Biochemist: Which surface does this minibinder cover on its target, an archaeal flavodoxin?

The target: MVFLLNKALIVYYDESSFTKPKNNQQKKVSNEEKVVLELKKLLEEKKFLVDTLNLVPTKKLHLKDQFKKEKEITLSNKMPELNNYKLVLIGTPIVGAMTSSPVINSFIRKITFNSKKTKPLFVMYSTGILHGFELKKLTSLLSMKGIKPIDSASFCSMFEFDSKKLVEVKNFFNRFFEKI

The starting binder: MTVKERIASYAREAARRARANPDDMEEVGSSFAESVVGEFNPEDAYLLMLAIVRAVQKVRRDLQ

In silico complex, binder last:
Amino acid sequence: MVFLLNKALIVYYDESSFTKPKNNQQKKVSNEEKVVLELKKLLEEKKFLVDTLNLVPTKKLHLKDQFKKEKEITLSNKMPELNNYKLVLIGTPIVGAMTSSPVINSFIRKITFNSKKTKPLFVMYSTGILHGFELKKLTSLLSMKGIKPIDSASFCSMFEFDSKKLVEVKNFFNRFFEKI
Amino acid sequence: MTVKERIASYAREAARRARANPDDMEEVGSSFAESVVGEFNPEDAYLLMLAIVRAVQKVRRDLQ
Repeated sequence: MVFLLNKALIVYYDESSFTKPKNNQQKKVSNEEKVVLELKKLLEEKKFLVDTLNLVPTKKLHLKDQFKKEKEITLSNKMPELNNYKLVLIGTPIVGAMTSSPVINSFIRKITFNSKKTKPLFVMYSTGILHGFELKKLTSLLSMKGIKPIDSASFCSMFEFDSKKLVEVKNFFNRFFEKI
Repeated sequence: MTVKERIASYAREAARRARANPDDMEEVGSSFAESVVGEFNPEDAYLLMLAIVRAVQKVRRDLQ
């Protein structure tokens, strides 16, 4: 009897990672992290073991560098063994005129699978102010890896995500979880 | 007018609209951003969006 453990991986990039808190303030939970925490909670309620992977570029990125480079972003993270997961969620911030983060794109370009093991199911989402072409970009990149995600959603607001936005995340979870 | 000056001008206009509509700042700001974002290439559109968000967020803080 061989089972994949009910194990999920959430891959994301929290752009606030390079923003230092003000001297007299604690760092706020970003909208990106709020979505990760909600998805993790919902998966754990379904008895999944959940790993999170916040991507870390080897070189600190300035806003300009994200959009002008022809070069591959390099990551300091060790690539996880994706075949160990039943489910992989890929979350991108919306950057560069409403497209996916080059940090997330770099992770996707490095995806490989052990051909002797079952591949995980993939889900993707975005966070930002106004959605655009980011999900189409991610779909294209994943397609180059032979991956068709089972679902996707975009979560956008000008403000800190509130309980209404988290209901949208919960509805997305309920929708894609039916397909697992 | 330079791209930088255009972005600053649009951020000021977004702030003005948010102040005029304090109960609907997010909707007003988002609608305005959507109406102008198409004028810009990808990099400048992102900078525009950051400027508009910062301007509207400042209005919200000032009105609290």

Structural biologist: A largely hydrophobic patch: the target's strand around Val95 and Gly96, and loops bearing Ile129, Leu130, Met158 and Phe159. The binder meets it with helices 2 and 3. All structures and binding effects here are computed and would need confirming by experiment.

Biochemist: What happens when the binder takes Glu26Phe and Ser30Gly in helix 2, plus Tyr46Phe in helix 3?

Structural biologist: The calculation disfavors this variant and cannot place it reliably. Phenylalanine cannot make Glu26's hydrogen bonds to the target's Ser157 and Met158 backbone, though any of these mutations could be responsible.

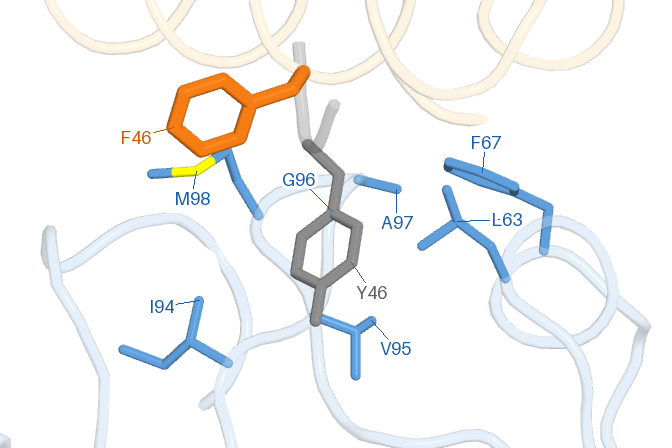
Tyr46Phe near target Leu63, Phe67, Val95 and Gly96, with the old side chain gray, the new orange and target residues blue. Only one of the repeated predictions is pictured each time, with dashes for its possible hydrogen bonds; the text goes by what most predictions agree on, which may be fewer bonds.

Biochemist: And Glu26Met, with Pro42Tyr and Leu50Tyr in helix 3?

Structural biologist: Disfavored, with no trustworthy docked structure. Position 26 again loses its polar group, while bulky rings replace Pro42, which rests on target Ala97, and Leu50, which grazes target Leu63.

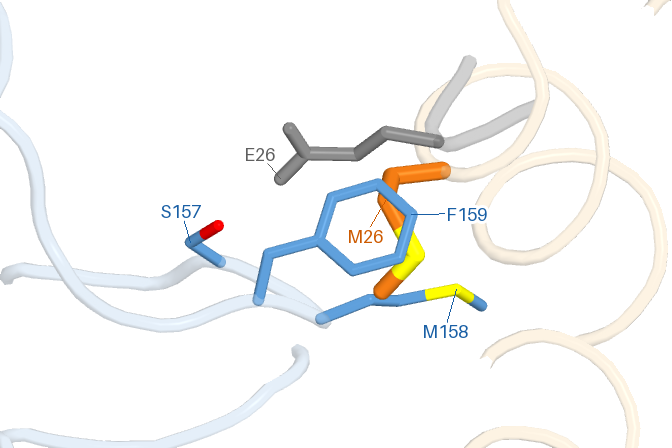
Glu26Met laid onto the parent's pose, beside target Ser157, Met158 and Phe159.

Biochemist: What about Met49Ser, in helix 3?

Structural biologist: It is strongly favored and becomes the parent, the design we build on. Serine still touches target Ile129 and Leu130. Despite some losses at binder Glu26 and Tyr46, Met25 now reaches target Phe159, and Ala33 and Val37 reach Leu130. The smaller side chain may let helix 2 settle closer.

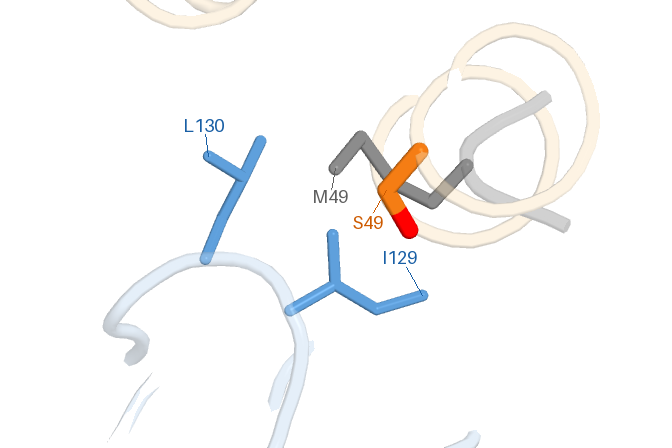
Met49Ser beside target Ile129 and Leu130.

Biochemist: How do Met25Val, Tyr46Trp and Val56Tyr fare together?

Structural biologist: The calculation strongly disfavors them. Val25 keeps its contact with target Phe159, but position 46 loses Leu63, position 56 loses Met158, and binder Gln57 loses its hydrogen bond to the Met158 backbone. The larger rings may fit poorly.

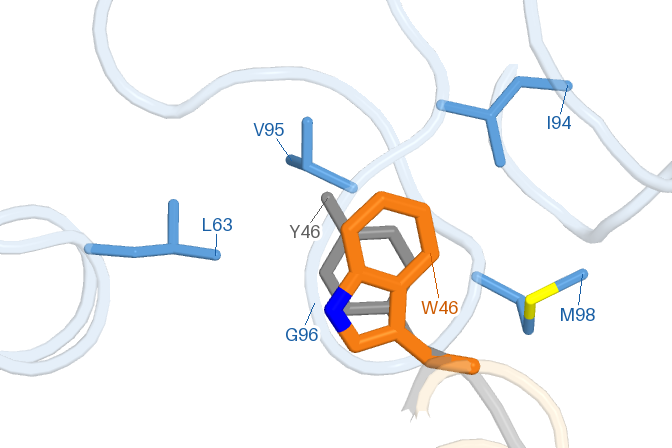
Tyr46Trp among target Leu63, Val95, Gly96 and Met98.

Biochemist: And Glu26Asn with Asp62Glu?

Structural biologist: This pair is favored and carried forward. Asn26 keeps the hydrogen bond to target Ser157 and regains one to the Met158 backbone, plausibly because its amide can both donate and accept. Position 62, ending helix 3, makes no lasting target contact, so Asn26 is the likelier cause, though it isn't isolated.

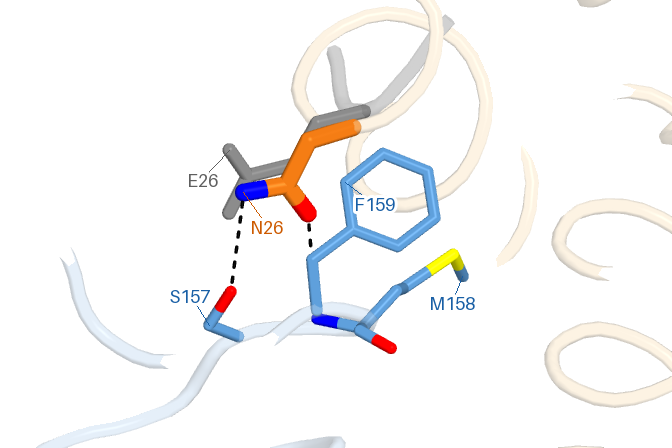
Glu26Asn beside target Ser157, Met158 and Phe159.

Biochemist: What of Glu43Gln and Tyr46Gly, early in helix 3?

Structural biologist: They are disfavored. Position 43 trades target Ala97 for Phe67. Glycine only brushes the Gly96 and Met98 that the tyrosine ring covered, and loses Val95, probably leaving hydrophobic surface bare.

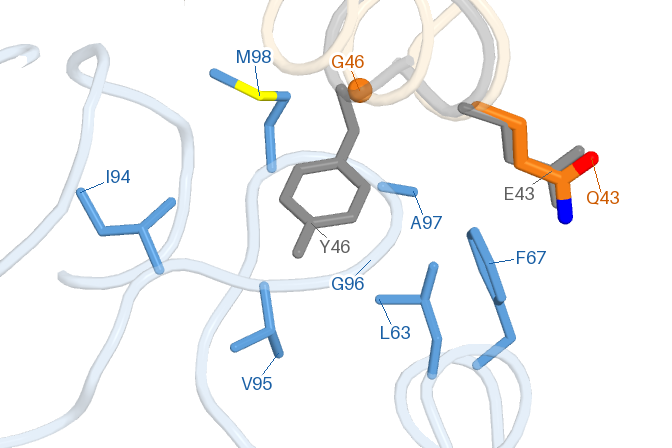
Tyr46Gly and Glu43Gln near target Phe67, Val95, Gly96, Ala97 and Met98.

Biochemist: Arg60Gln, late in helix 3?

Structural biologist: That mutation alone is strongly disfavored. Glutamine still lies against target Phe159, but arginine's salt bridge to Glu160 disappears. Both charge and reach may matter here.

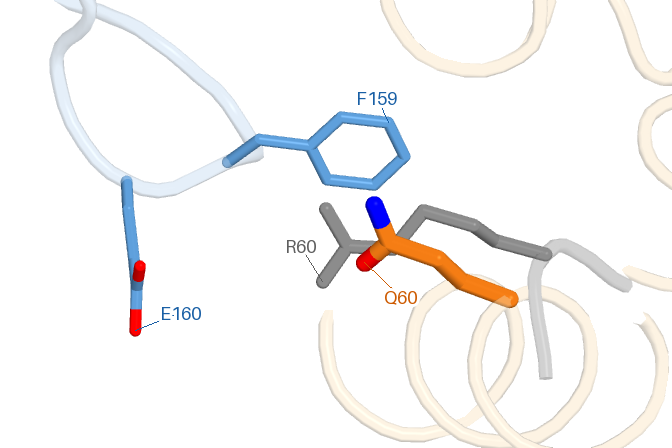
Arg60Gln beside target Phe159 and Glu160.

Biochemist: How about Tyr46Glu with Gln57Arg?

Structural biologist: The calculation disfavors the combination. Arg57 preserves glutamine's contacts. Glu46 gains target Leu63 and a hydrogen bond to the Gly96 backbone, but gives up Val95 and Met98, and binder Asn26 loses its bond to Ser157. A charge may suit this greasy patch poorly.

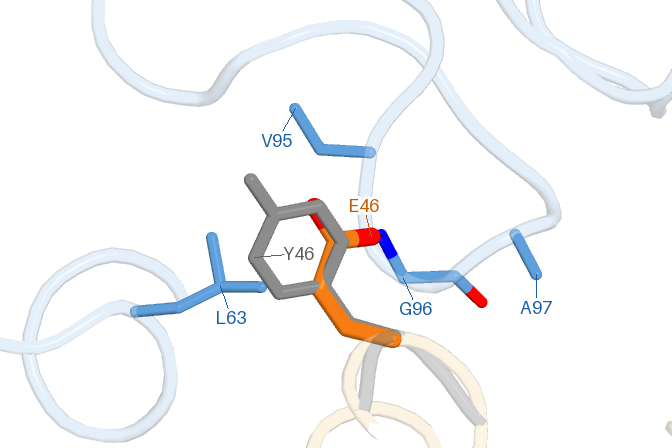
Tyr46Glu near target Leu63, Val95 and Gly96, with the old binder laid onto the new pose.

Biochemist: And Ser30Pro with Ala33Ser, both in helix 2?

Structural biologist: The variant is disfavored. Ser33 stays on target Leu130, while Pro30 presses against Leu130, Cys156, Ser157 and Met158, where serine made only glancing contact. The binder shifts, rearranging Asn26's hydrogen bonds and pulling Met25 off target Phe159. Proline may distort the helix despite the added contacts.

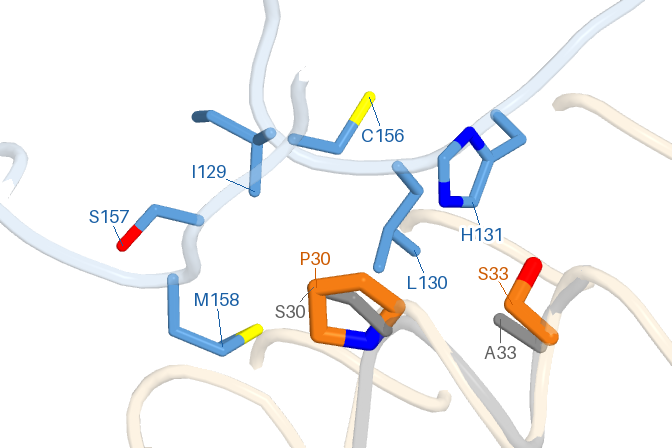
Ser30Pro and Ala33Ser near target Leu130, Cys156, Ser157 and Met158, with the old binder laid onto the new pose.

Biochemist: What does Pro42Met with Arg60Leu do?

Structural biologist: It is heavily disfavored, and its placement is uncertain. In the parent, Pro42 sits against target Ala97 and Phe133. Leucine cannot pair with Glu160 as Arg60 does, but the two effects are inseparable.

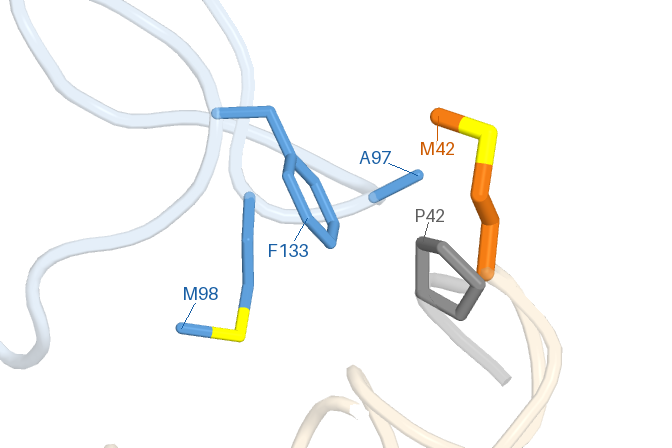
Pro42Met near target Ala97, Met98 and Phe133.

Biochemist: Val53Ala, midway along helix 3?

Structural biologist: The calculation favors it, making it the new parent. Alanine touches target Ile129 and Met158 just as valine does, so contacts don't explain the gain. A tight space, or alanine's greater helix propensity, might.

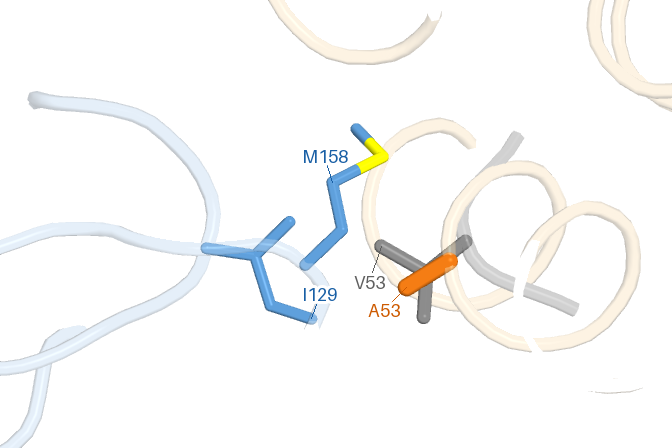
Val53Ala beside target Ile129 and Met158.

Biochemist: And Glu34Leu, in helix 2?

Structural biologist: It is essentially neutral, so the parent stays. Leucine rests on target Leu130, which glutamate only skims, and binder Glu27 gains a salt bridge to target Lys164, without predicted benefit.

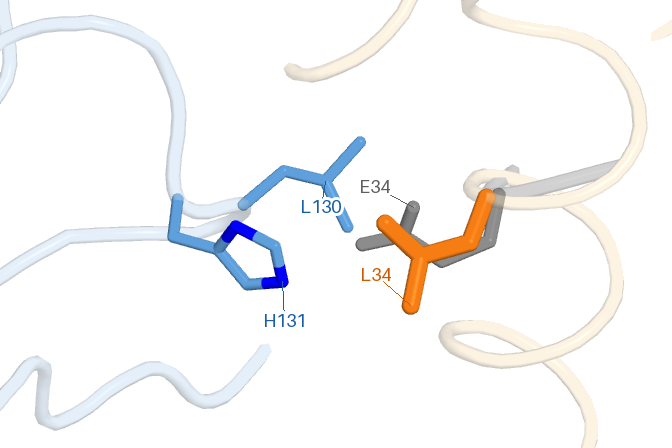
Glu34Leu near target Leu130 and His131.

Biochemist: Ile52Gln, in helix 3?

Structural biologist: Neither favored nor disfavored, and it isn't kept. Contact with target Met158 fades, suggesting that isoleucine's packing contributes little.

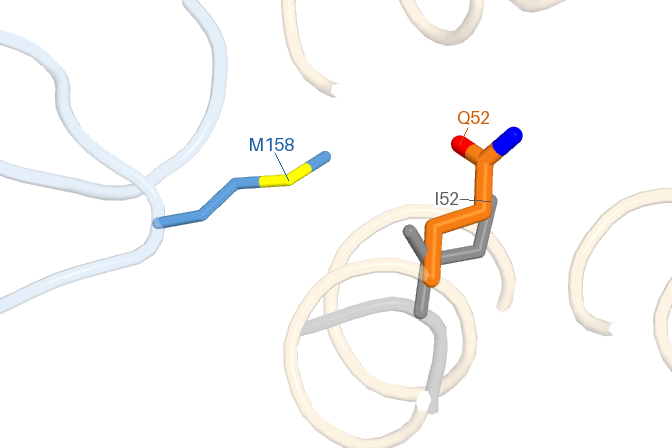
Ile52Gln beside target Met158.

Biochemist: What about Ser30Val with Tyr46Val?

Structural biologist: These are strongly disfavored. Val30 leans on target Met158, but Val46 retains only Gly96, losing Leu63, Val95 and Met98. Being hydrophobic seems insufficient without the ring's reach, although Val30 may contribute.

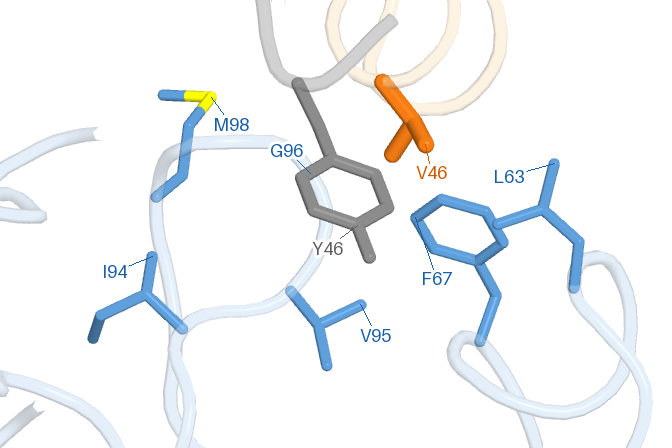
Tyr46Val among target Leu63, Val95, Gly96 and Met98.

Biochemist: And Gly29Met in helix 2, with Ala53Val and Arg60Lys?

Structural biologist: The calculation disfavors them by a wide margin. Met29, like glycine, hardly reaches target Met158. Val53 undoes a favored mutation, and Lys60 misses target Glu160 despite its charge. Binder Val56 and Gln57 also lose their hold on Met158.

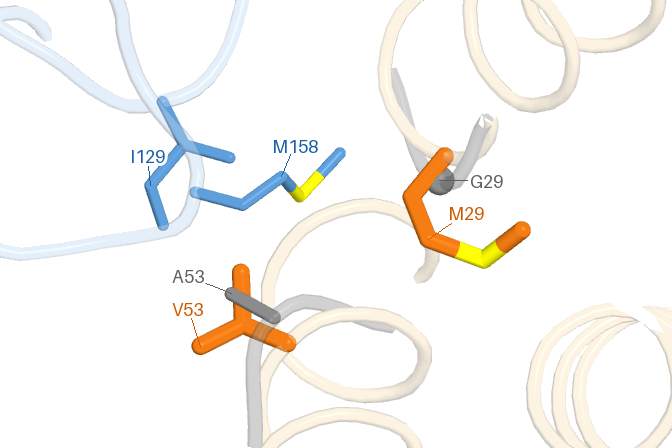
Ala53Val and Gly29Met near target Ile129 and Met158.

Biochemist: How do Met25Asn, Glu43Gln and Ala53Val compare with the parent?

Structural biologist: They are strongly disfavored, even though binder Tyr46 gains a hydrogen bond to target Gln66. Positions 43 and 53 keep their partners, but polar Asn25 nearly lets go of target Phe159. That loss and valine's return are plausible causes.

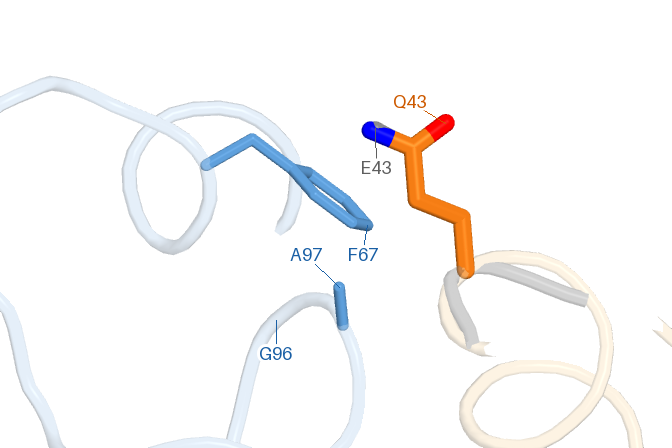
Glu43Gln near target Phe67, Gly96 and Ala97.

Biochemist: What about Glu27Arg, Ile52Glu and Val56Leu?

Structural biologist: The trio is favored and becomes the parent. Arg27, in helix 2, has no persistent target contact, Glu52 still touches target Met158, and Leu56 covers Met158 and Phe159 as valine does. Leucine may fill that space better, but the contacts don't settle it. Binder Arg60 loses its salt bridge, so that bridge appears dispensable here.

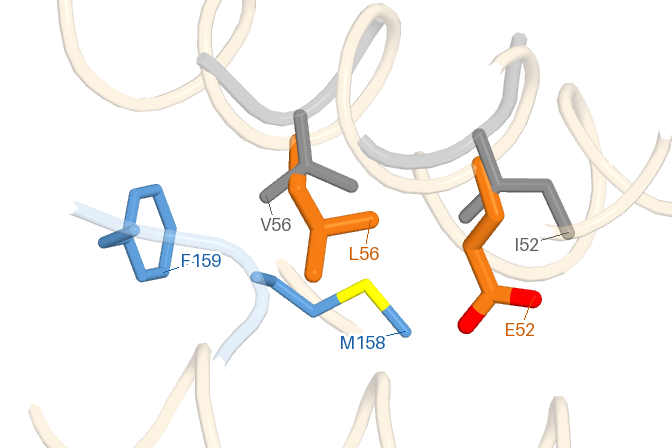
Val56Leu and Ile52Glu beside target Met158 and Phe159.

Biochemist: And Asn26Thr with Ser30Val?

Structural biologist: Strongly disfavored, with no dependable binding arrangement. Threonine may be unable to reproduce asparagine's hydrogen bonds to target Ser157 and Met158, and valine may crowd the adjacent surface.

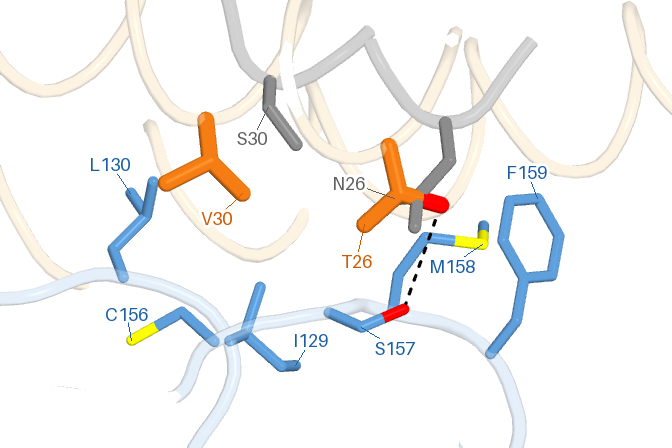
Asn26Thr and Ser30Val near target Leu130, Ser157, Met158 and Phe159.

Biochemist: Which design comes out best overall?

Structural biologist: The one carrying Glu26Asn, Glu27Arg, Met49Ser, Ile52Glu, Val53Ala, Val56Leu and Asp62Glu. It is strongly favored over the start, with a confidently predicted interface.

Its sequence: MTVKERIASYAREAARRARANPDDMNRVGSSFAESVVGEFNPEDAYLLSLAEARALQKVRRELQ

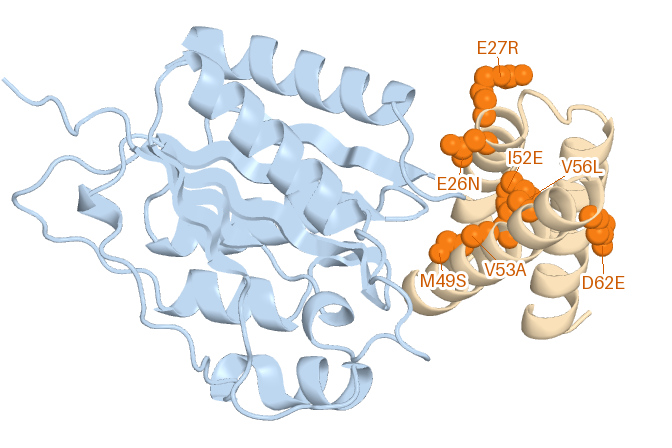
The final complex, with the target pale blue, the binder pale orange and side chains differing from the start as orange spheres.

Biochemist: So what does this target want from a binder?

Structural biologist: The predictions favor small side chains facing target Ile129: serine at binder position 49 and alanine at 53, each supported by a single mutation. Around target Met158 and Phe159, they favor hydrophobic Met25 and Leu56, hydrogen-bonding amides at 26 and 57, and arginine at 60. Tyr46 covers target Val95, Gly96 and Met98, with Pro42 nearby on Ala97 and Phe133. Apart from Arg60, that evidence comes from combined mutations. Positions 34 and 52 look tolerant.

The predictions argue against added bulk at 49 or 53 and against replacing Arg60. More tentatively, they discourage replacing Tyr46, putting nonpolar residues or threonine at 26, and putting proline or valine at 30.